Mutating a nanobody against a bacterial ABM domain-containing protein

The target, an ABM domain-containing protein: MIVEQARLQVRPGQGAAFERALATARPLIAASPGFLGMEVRRGCEAVETYLLIVHWDRMEDHRDGFRRSERYEQWRALLHPFYDPMPVVLYFGEPV

The starting nanobody, numbered sequentially along its chain: QVQLQESGGGLVQAGGSLRLSCAVSGSLFSRSLMGWYRQAPGKQREFVASINPKGSTFYRDSVKGRFTISRDNAKNTVYLQMNSLKPEDTAVYYCNAILLIIGRTITLYEYWGQGTQVTVSS

Folding the sequences together gives this model.
């Protein structure tokens, strides 16, 4: 089990539109092989920041599976315009 | 005002086919992400299929290989060809349009149709 994590910086004033786009995009990632769940949380200390957490069976399910899929093209078209800067994606393993 | 109008629903026996249509008024269609969603009684609305402006398609797993989404930009219409229908496909089917206008700010327009009933009898 792998945790994908990203801190999302959304363009100022675009939080509500981003959240609607995210709702539209959720089925795309949820249908990907190896997907176990996703949560996105609003930042408490800064407006238009978000924490993305996605659970996968394996890192390759996101890195090589979803990221190379036609689903990712739609995901990218909906969500990437909101980011400034583009997020850094990190992967985390089992709890210690 | 943008309006989405679904048609083509009805009653069909299991194994049969239906073709749903969604006509979109106005000029936004060719730039929109078009989609179909469905809702069975007592259940949440669920994604069925989508097609982006470039023609790239996506399907929920349970309909993949049986349903085909397509678009005709000249007619501002999106279609859902539904083959090999099963009783579990019974639902109200909704057309959806998402248009993202990117400039100094981003504006997201989202439009829904009224729905069309599809009933698959065993």
């Amino acid at each position: 089990m792998i945790v994908e994590q990203a801190r999302l910086q959304v363009r100022p004033g675009q939080g509500a539109a981003f959240e609607r786009a995210l709702a539209t995009a959720r089925p795309l990632i949820a249908a990907s092989p190896g997907f176990l769940g996703m949560e996105v949380r609003r930042g408490c200390e800064a407006v238009e920041t978000y924490l993305l957490i996605v659970h996968w069976d394996r890192m390759e399910d996101h890195r090589d599976g979803f990221r190379r899929s036609e689903r990712y093209e739609q995901w990218r078209a909906l969500l990437h315009p909101f980011y400034d800067p583009m997020p850094v994606v990190l992967y985390f393993g089992e709890p210690v | 005002q943008v309006q989405l109008q679904e048609s083509g629903g009805g009653l069909v026996q299991a194994g049969g086919s239906l073709r749903l249509s969604c006509a979109v008024s106005g000029s936004l269609f060719s730039r929109s992400l078009m989609g179909w969603y469905r809702q069975a009684p007592g259940k949440q609305r669920e994604f069925v299929a989508s097609i982006n402006p470039k023609g790239s398609t996506f399907y929920r797993d349970s309909v993949k290989g049986r349903f085909t989404i397509s678009r005709d930009n000249a007619k501002n219409t999106v279609y859902l060809q539904m083959n090999s229908l099963k009783p579990e496909d019974t639902a109200v089917y909704y057309c959806n349009a998402i248009l993202l206008i990117i400039g100094r700010t981003i504006t997201l327009y989202e439009y829904w149709g009224q729905g069309t009933q599809v009933t698959v009898s065993s």

All structures and binding outcomes here are computed predictions, not measurements.

Is it true that Leu33→Glu/Leu108→Ser would leave binding unaffected?

Prediction: No, binding would drop. Two greasy nanobody side chains, in CDR1 and CDR3, become polar. Neither this mutant nor the starting design, our baseline, can be placed reliably on the target, so contacts cannot explain the drop.

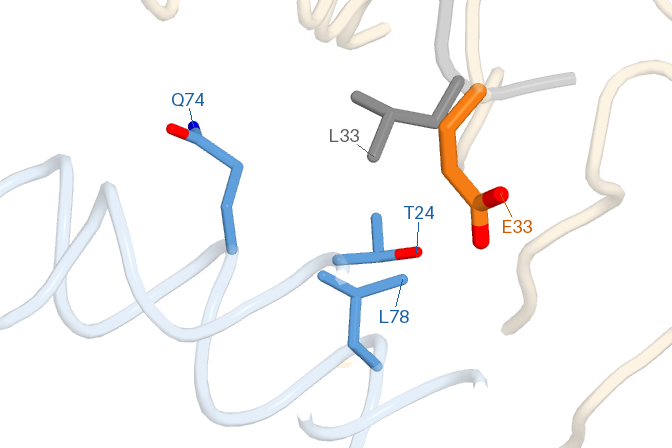
Leu33→Glu with target Thr24, Gln74 and Leu78; in close-ups the old side chain is gray, the new one orange and the target's residues blue. Dashes in these pictures mark polar contacts in a single prediction; the discussion ignores those that don't recur across predictions.

I'm curious: does Leu33→Ile/Ile102→Met leave the target bound more firmly than the baseline does?

Prediction: No, less firmly. These CDR1 and CDR3 mutations change shape while staying hydrophobic. The binding position remains uncertain, and their effects cannot be separated.

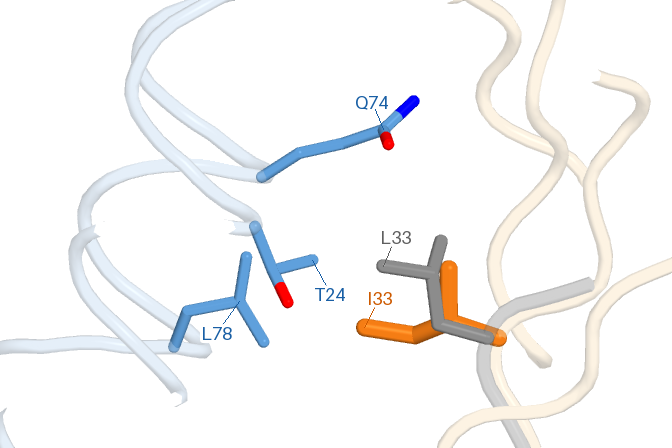
Leu33→Ile with target Thr24, Gln74 and Leu78.

Can you tell me whether Gly103→Trp improves or worsens binding?

Prediction: It worsens it. A bulky ring replaces a flexible CDR3 glycine. That might restrict the loop, but there is no dependable model of the complex to check.

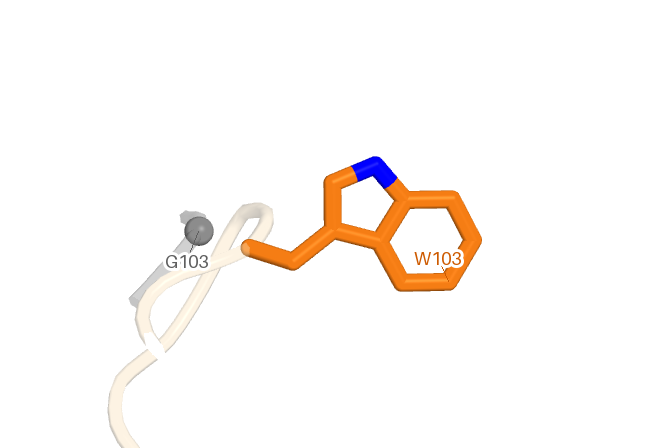
Gly103→Trp, with no target residue close enough to draw.

Does Leu33→Lys compromise binding relative to the baseline?

Prediction: Yes, it does. Both a positive and a negative charge have now appeared at this CDR1 position in losing mutants, though the glutamate came with another mutation. Neither yields trustworthy contacts.

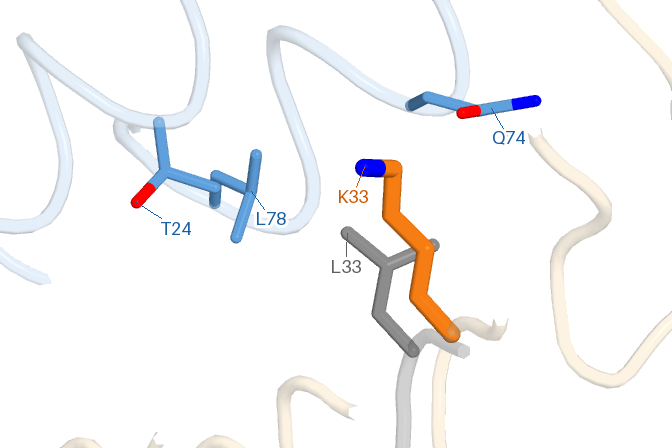
Leu33→Lys with target Thr24, Gln74 and Leu78.

Would you tell me whether the Ile98→Leu/Ile106→Tyr mutant binds more tightly or more loosely than the baseline?

Prediction: More loosely. One CDR3 isoleucine has its branch moved and another becomes aromatic. With the docking unresolved, we cannot say which matters.

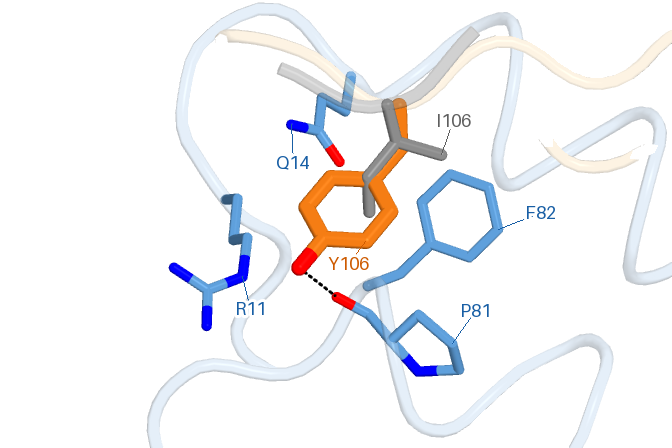
Ile106→Tyr with target Arg11, Gln14, Pro81 and Phe82.

How would you summarise the binding consequence of Leu33→Ile/Leu100→Val?

Prediction: Reduced binding. Both new side chains, in CDR1 and CDR3, branch close to the backbone, and valine is shorter than leucine. No clear interface emerges to explain the loss.

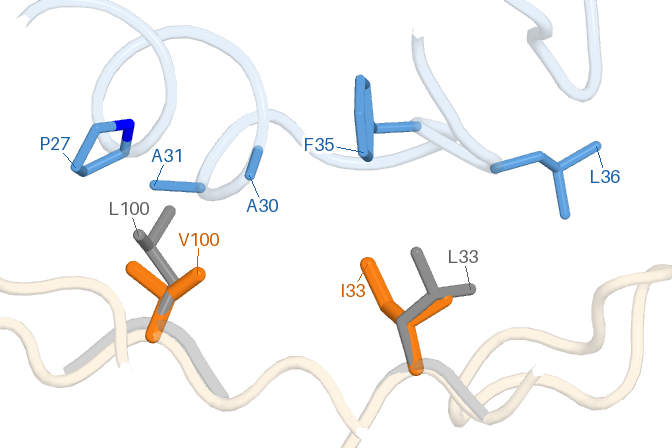
Leu100→Val and Leu33→Ile, with the old binder overlaid on the new pose and target Pro27, Ala30, Ala31, Phe35 and Leu36 drawn.

Is it true that Ser50→Arg/Arg104→Tyr would leave binding unchanged?

Prediction: No, it would fall. CDR2 gains a long, positive side chain while CDR3 trades one for a ring. Where either would meet the target remains unclear.

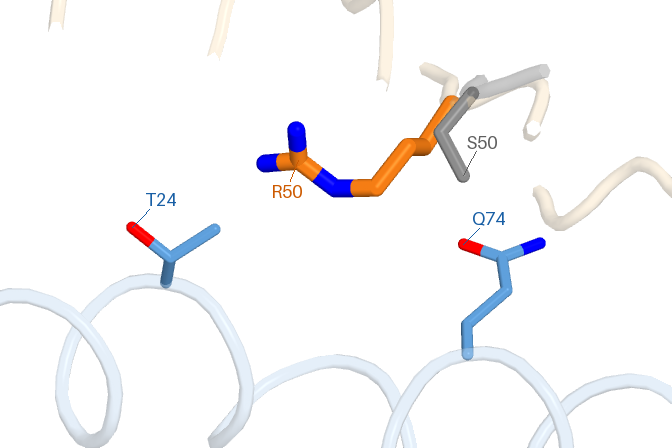
Ser50→Arg with target Thr24 and Gln74.

I'd appreciate your insight: does Ile98→Leu alone hold the target more firmly than the baseline?

Prediction: No, less firmly. This CDR3 mutation keeps size and greasiness, so shape may matter here, though the modelled placement is too doubtful to show how.

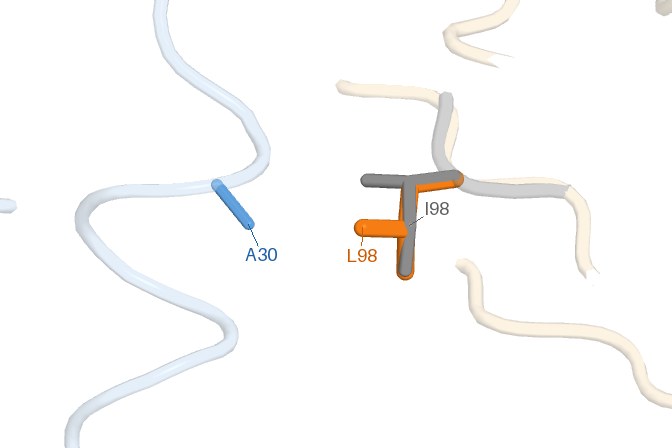
Ile98→Leu, with the old binder overlaid on the new pose and target Ala30 drawn.

Does Ile102→Asp improve or worsen binding?

Prediction: It worsens it. A hydrophobic CDR3 residue becomes short and acidic. The uncharged methionine was also part of a losing mutant, and neither has an interface we can interpret.

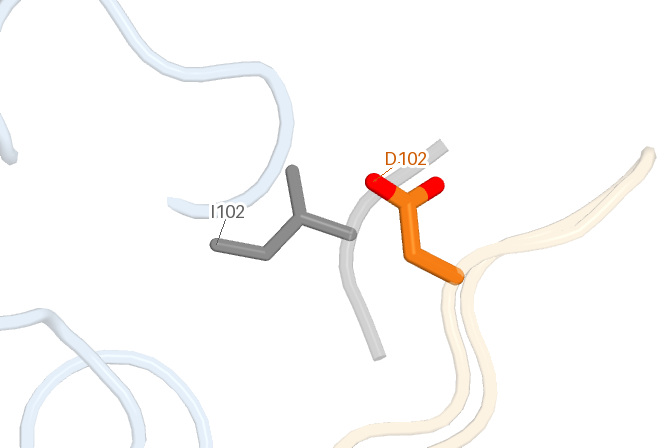
Ile102→Asp, with the old binder overlaid on the new pose and no target residue close enough to draw.

Does Gly103→Arg compromise binding compared with the baseline?

Prediction: Yes. Two very different large side chains have now lost to this CDR3 glycine. Perhaps the loop needs its flexibility, an inference with no reliable contacts behind it.

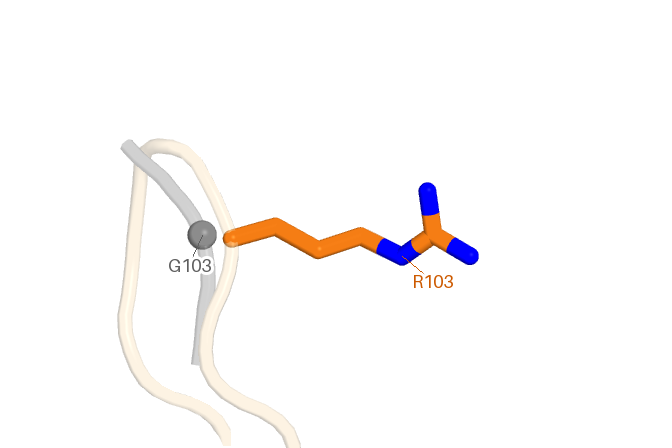
Gly103→Arg, with no target residue close enough to draw.

Would you say the Leu108→Gly mutant binds more tightly or more loosely than the baseline?

Prediction: More loosely. Like the earlier serine, glycine strips hydrophobic bulk from this CDR3 position. That bulk may be useful, but the nanobody's orientation is still unsettled.

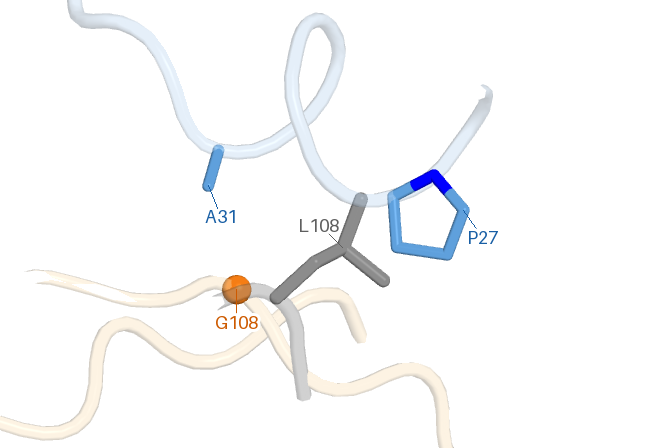
Leu108→Gly, with the old binder overlaid on the new pose and target Pro27 and Ala31 drawn.

What, in brief, is the binding consequence of Leu33→Val/Ile98→Phe?

Prediction: Reduced binding. A CDR1 side chain shrinks while one in CDR3 grows into a ring. No credible docking accounts for the result, and the starting design remains the baseline.

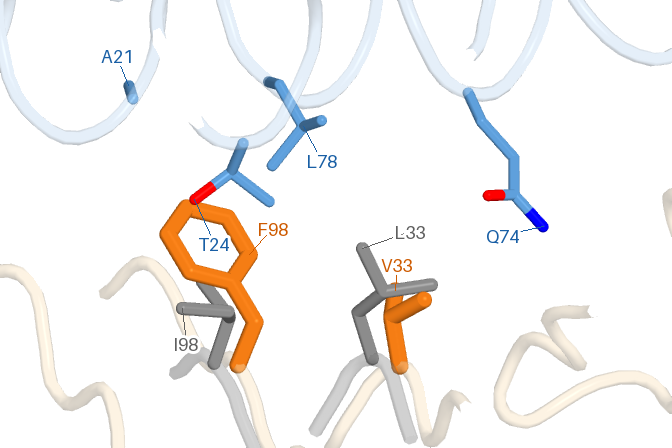
Ile98→Phe and Leu33→Val with target Ala21, Thr24, Gln74 and Leu78.

Is it true that Asn52→Trp would leave binding unaffected?

Prediction: No, binding would rise. For the first time the nanobody takes a well-defined position in the model. Its new CDR2 tryptophan rests against Gln74 and Leu78, on a helical part of the target. A broad indole can cover a leucine and the carbon stretch of a glutamine as a small, polar asparagine cannot, so it plausibly acts as an anchor. This mutant becomes the baseline.

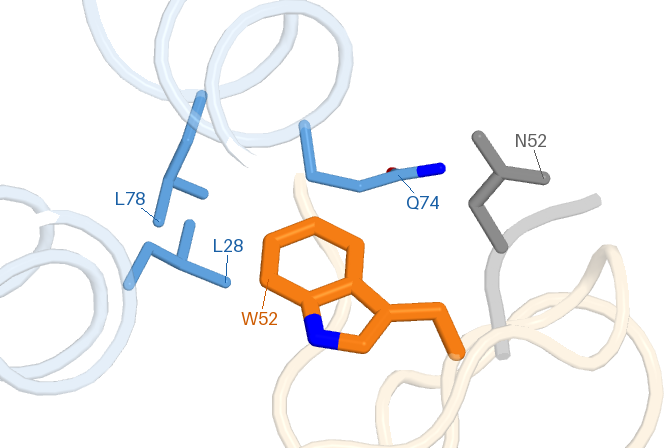
Asn52→Trp with target Leu28, Gln74 and Leu78.

I'm curious whether Ile98→Val leaves the target bound more firmly than the baseline does. What do you expect?

Prediction: Yes, more firmly. In CDR3, isoleucine only grazes the target's helical Thr24, whereas valine, one carbon smaller, sits snugly against it. Less bulk may let the surfaces settle together. That would fit the losses with leucine and phenylalanine here, although those were tried without the binder's Trp52. Val98 is carried forward.

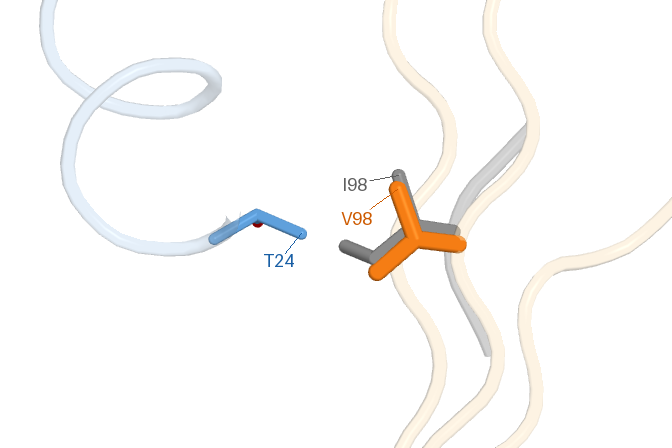
Ile98→Val with target Thr24.

Can you tell me whether Leu33→Ile/Glu110→Asp improves or worsens binding?

Prediction: It improves it. In CDR1, Leu33 just brushes the target's Thr24, while Ile33 presses against both Thr24 and Leu78. In CDR3, the shorter Asp110 keeps glutamate's salt bridge to the target's Arg20 and now lies against that residue too.

The rest of the interface shifts. The binder's Trp52 gains target Thr24 and Ala25, its Phe58 trades target Gln74 for Pro27, and its Ser56 loses a hydrogen bond to target Glu70. Closer packing seems to outweigh that loss, but neither mutation can take sole credit. Ile33 appeared in two losing mutants earlier, so its value may depend on the residues around it. Both mutations join the baseline.

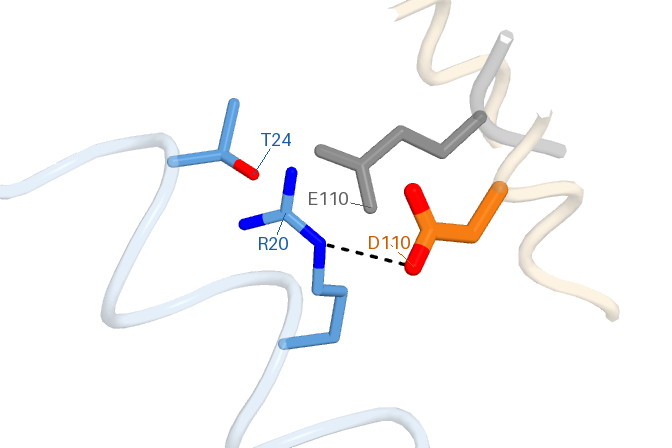
Glu110→Asp with target Arg20 and Thr24.

Does Ser56→Asn/Ile106→Leu compromise binding relative to the baseline?

Prediction: No, it is an improvement. In CDR2, Ser56 hardly reaches the target's Gln74, while the longer Asn56 hydrogen-bonds to it; two amides make natural partners. In CDR3, Leu106 gives up isoleucine's contact with target Arg11 but keeps the packing on Pro81 and Phe82 and the backbone hydrogen bond to Gln14, in a target loop. The binder's Leu100 also gains contact with Pro81. The new bond, the repacking or both could be responsible, and we keep both mutations.

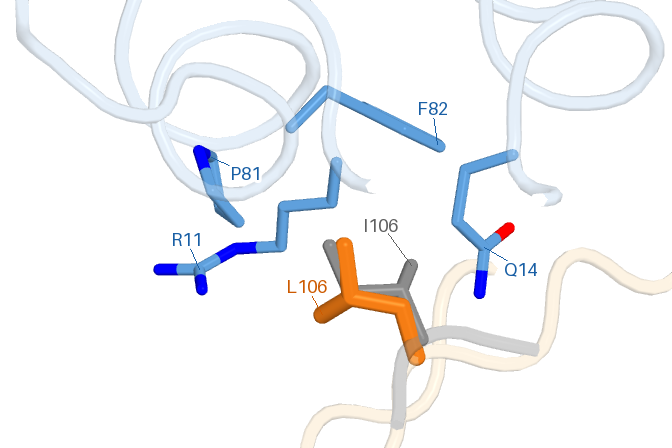
Ile106→Leu with target Arg11, Gln14, Pro81 and Phe82.

Would you be so kind as to say whether the Leu100→Lys mutant binds more tightly or more loosely than the baseline?

Prediction: Far more loosely. The CDR3 leucine nestles against the target's Leu78, Pro81 and Phe82, a nonpolar helical patch. With lysine, the model no longer places the nanobody with any certainty. The likely reason is that leucine's packing is lost and the patch offers nothing to compensate a buried charge. Valine, in an earlier losing pair, would also supply less hydrophobic bulk. Leu100 stays.

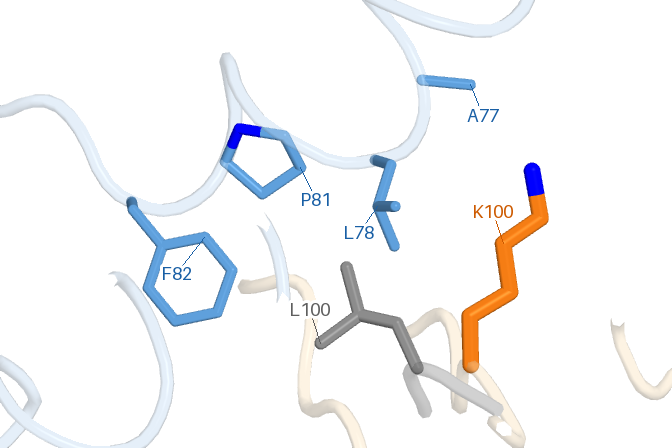
Leu100→Lys, with the mutant overlaid on the earlier design's pose and target Ala77, Leu78, Pro81 and Phe82 drawn.

How would you sum up the binding consequence of Trp52→Phe/Leu106→Ile?

Prediction: Reduced binding. In CDR2, Trp52 spans the target's Thr24, Ala25, Leu28, Gln74 and Leu78, whereas the smaller phenylalanine retains only Leu28 and Gln74. In CDR3, Ile106 keeps leucine's contacts and regains target Arg11, but the binder's Leu100 loses target Pro81. The reduced ring coverage is a plausible cause, consistent with tryptophan's advantage over asparagine, though the change at 106 may contribute. Neither mutation is kept.

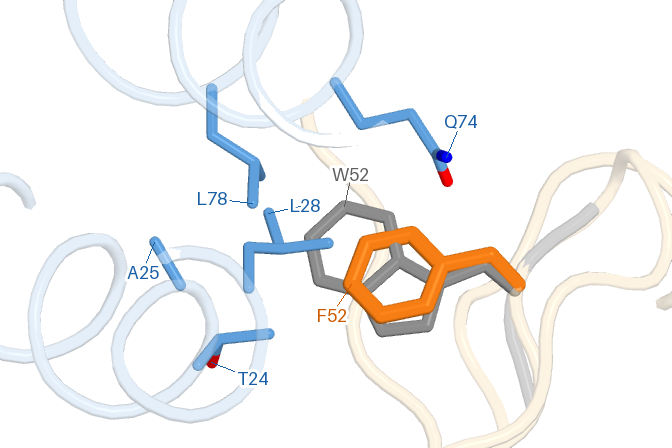
Trp52→Phe with target Thr24, Ala25, Leu28, Gln74 and Leu78.

The best design overall is therefore Leu33→Ile/Asn52→Trp/Ser56→Asn/Ile98→Val/Ile106→Leu/Glu110→Asp, with a confidently modelled interface and far better predicted binding than the start.

Its sequence: QVQLQESGGGLVQAGGSLRLSCAVSGSLFSRSIMGWYRQAPGKQREFVASIWPKGNTFYRDSVKGRFTISRDNAKNTVYLQMNSLKPEDTAVYYCNAVLLIIGRTLTLYDYWGQGTQVTVSS

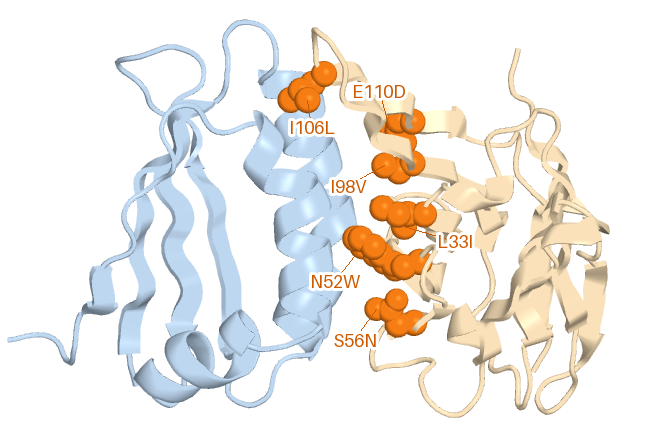
The final complex, with the target pale blue, the binder pale orange and the side chains that differ from the start as orange spheres.

So what does this target want? The predictions favor hydrophobic coverage of its helical surface. They favor a large aromatic at binder position 52, with tryptophan bridging the target's Thr24, Ala25, Leu28, Gln74 and Leu78. Nearby they favor compact, branched side chains: Val98 on target Thr24, and Ile33 on Thr24 and Leu78. The binder's Leu100, Ile102 and Leu106 cover the patch around target Pro81. Its framework Phe47 and CDR2 Phe58 meet target Pro27, with Phe58 extending to Leu28, Ala31 and Arg71, although neither phenylalanine was varied.

Polar groups are favored where they have a partner: binder Asn56 with target Gln74, the backbone at 106 with target Gln14, and binder Asp110 with target Arg20, beside Leu108's packing on target Ala17 and Arg20.

The predictions argue most strongly against lysine at binder position 100, and also against a small side chain at 52. More tentatively, since these mutants were tried before any pose was reliable, they discourage charge at 33 or 102, trimming Leu108 and replacing Gly103 with a large residue.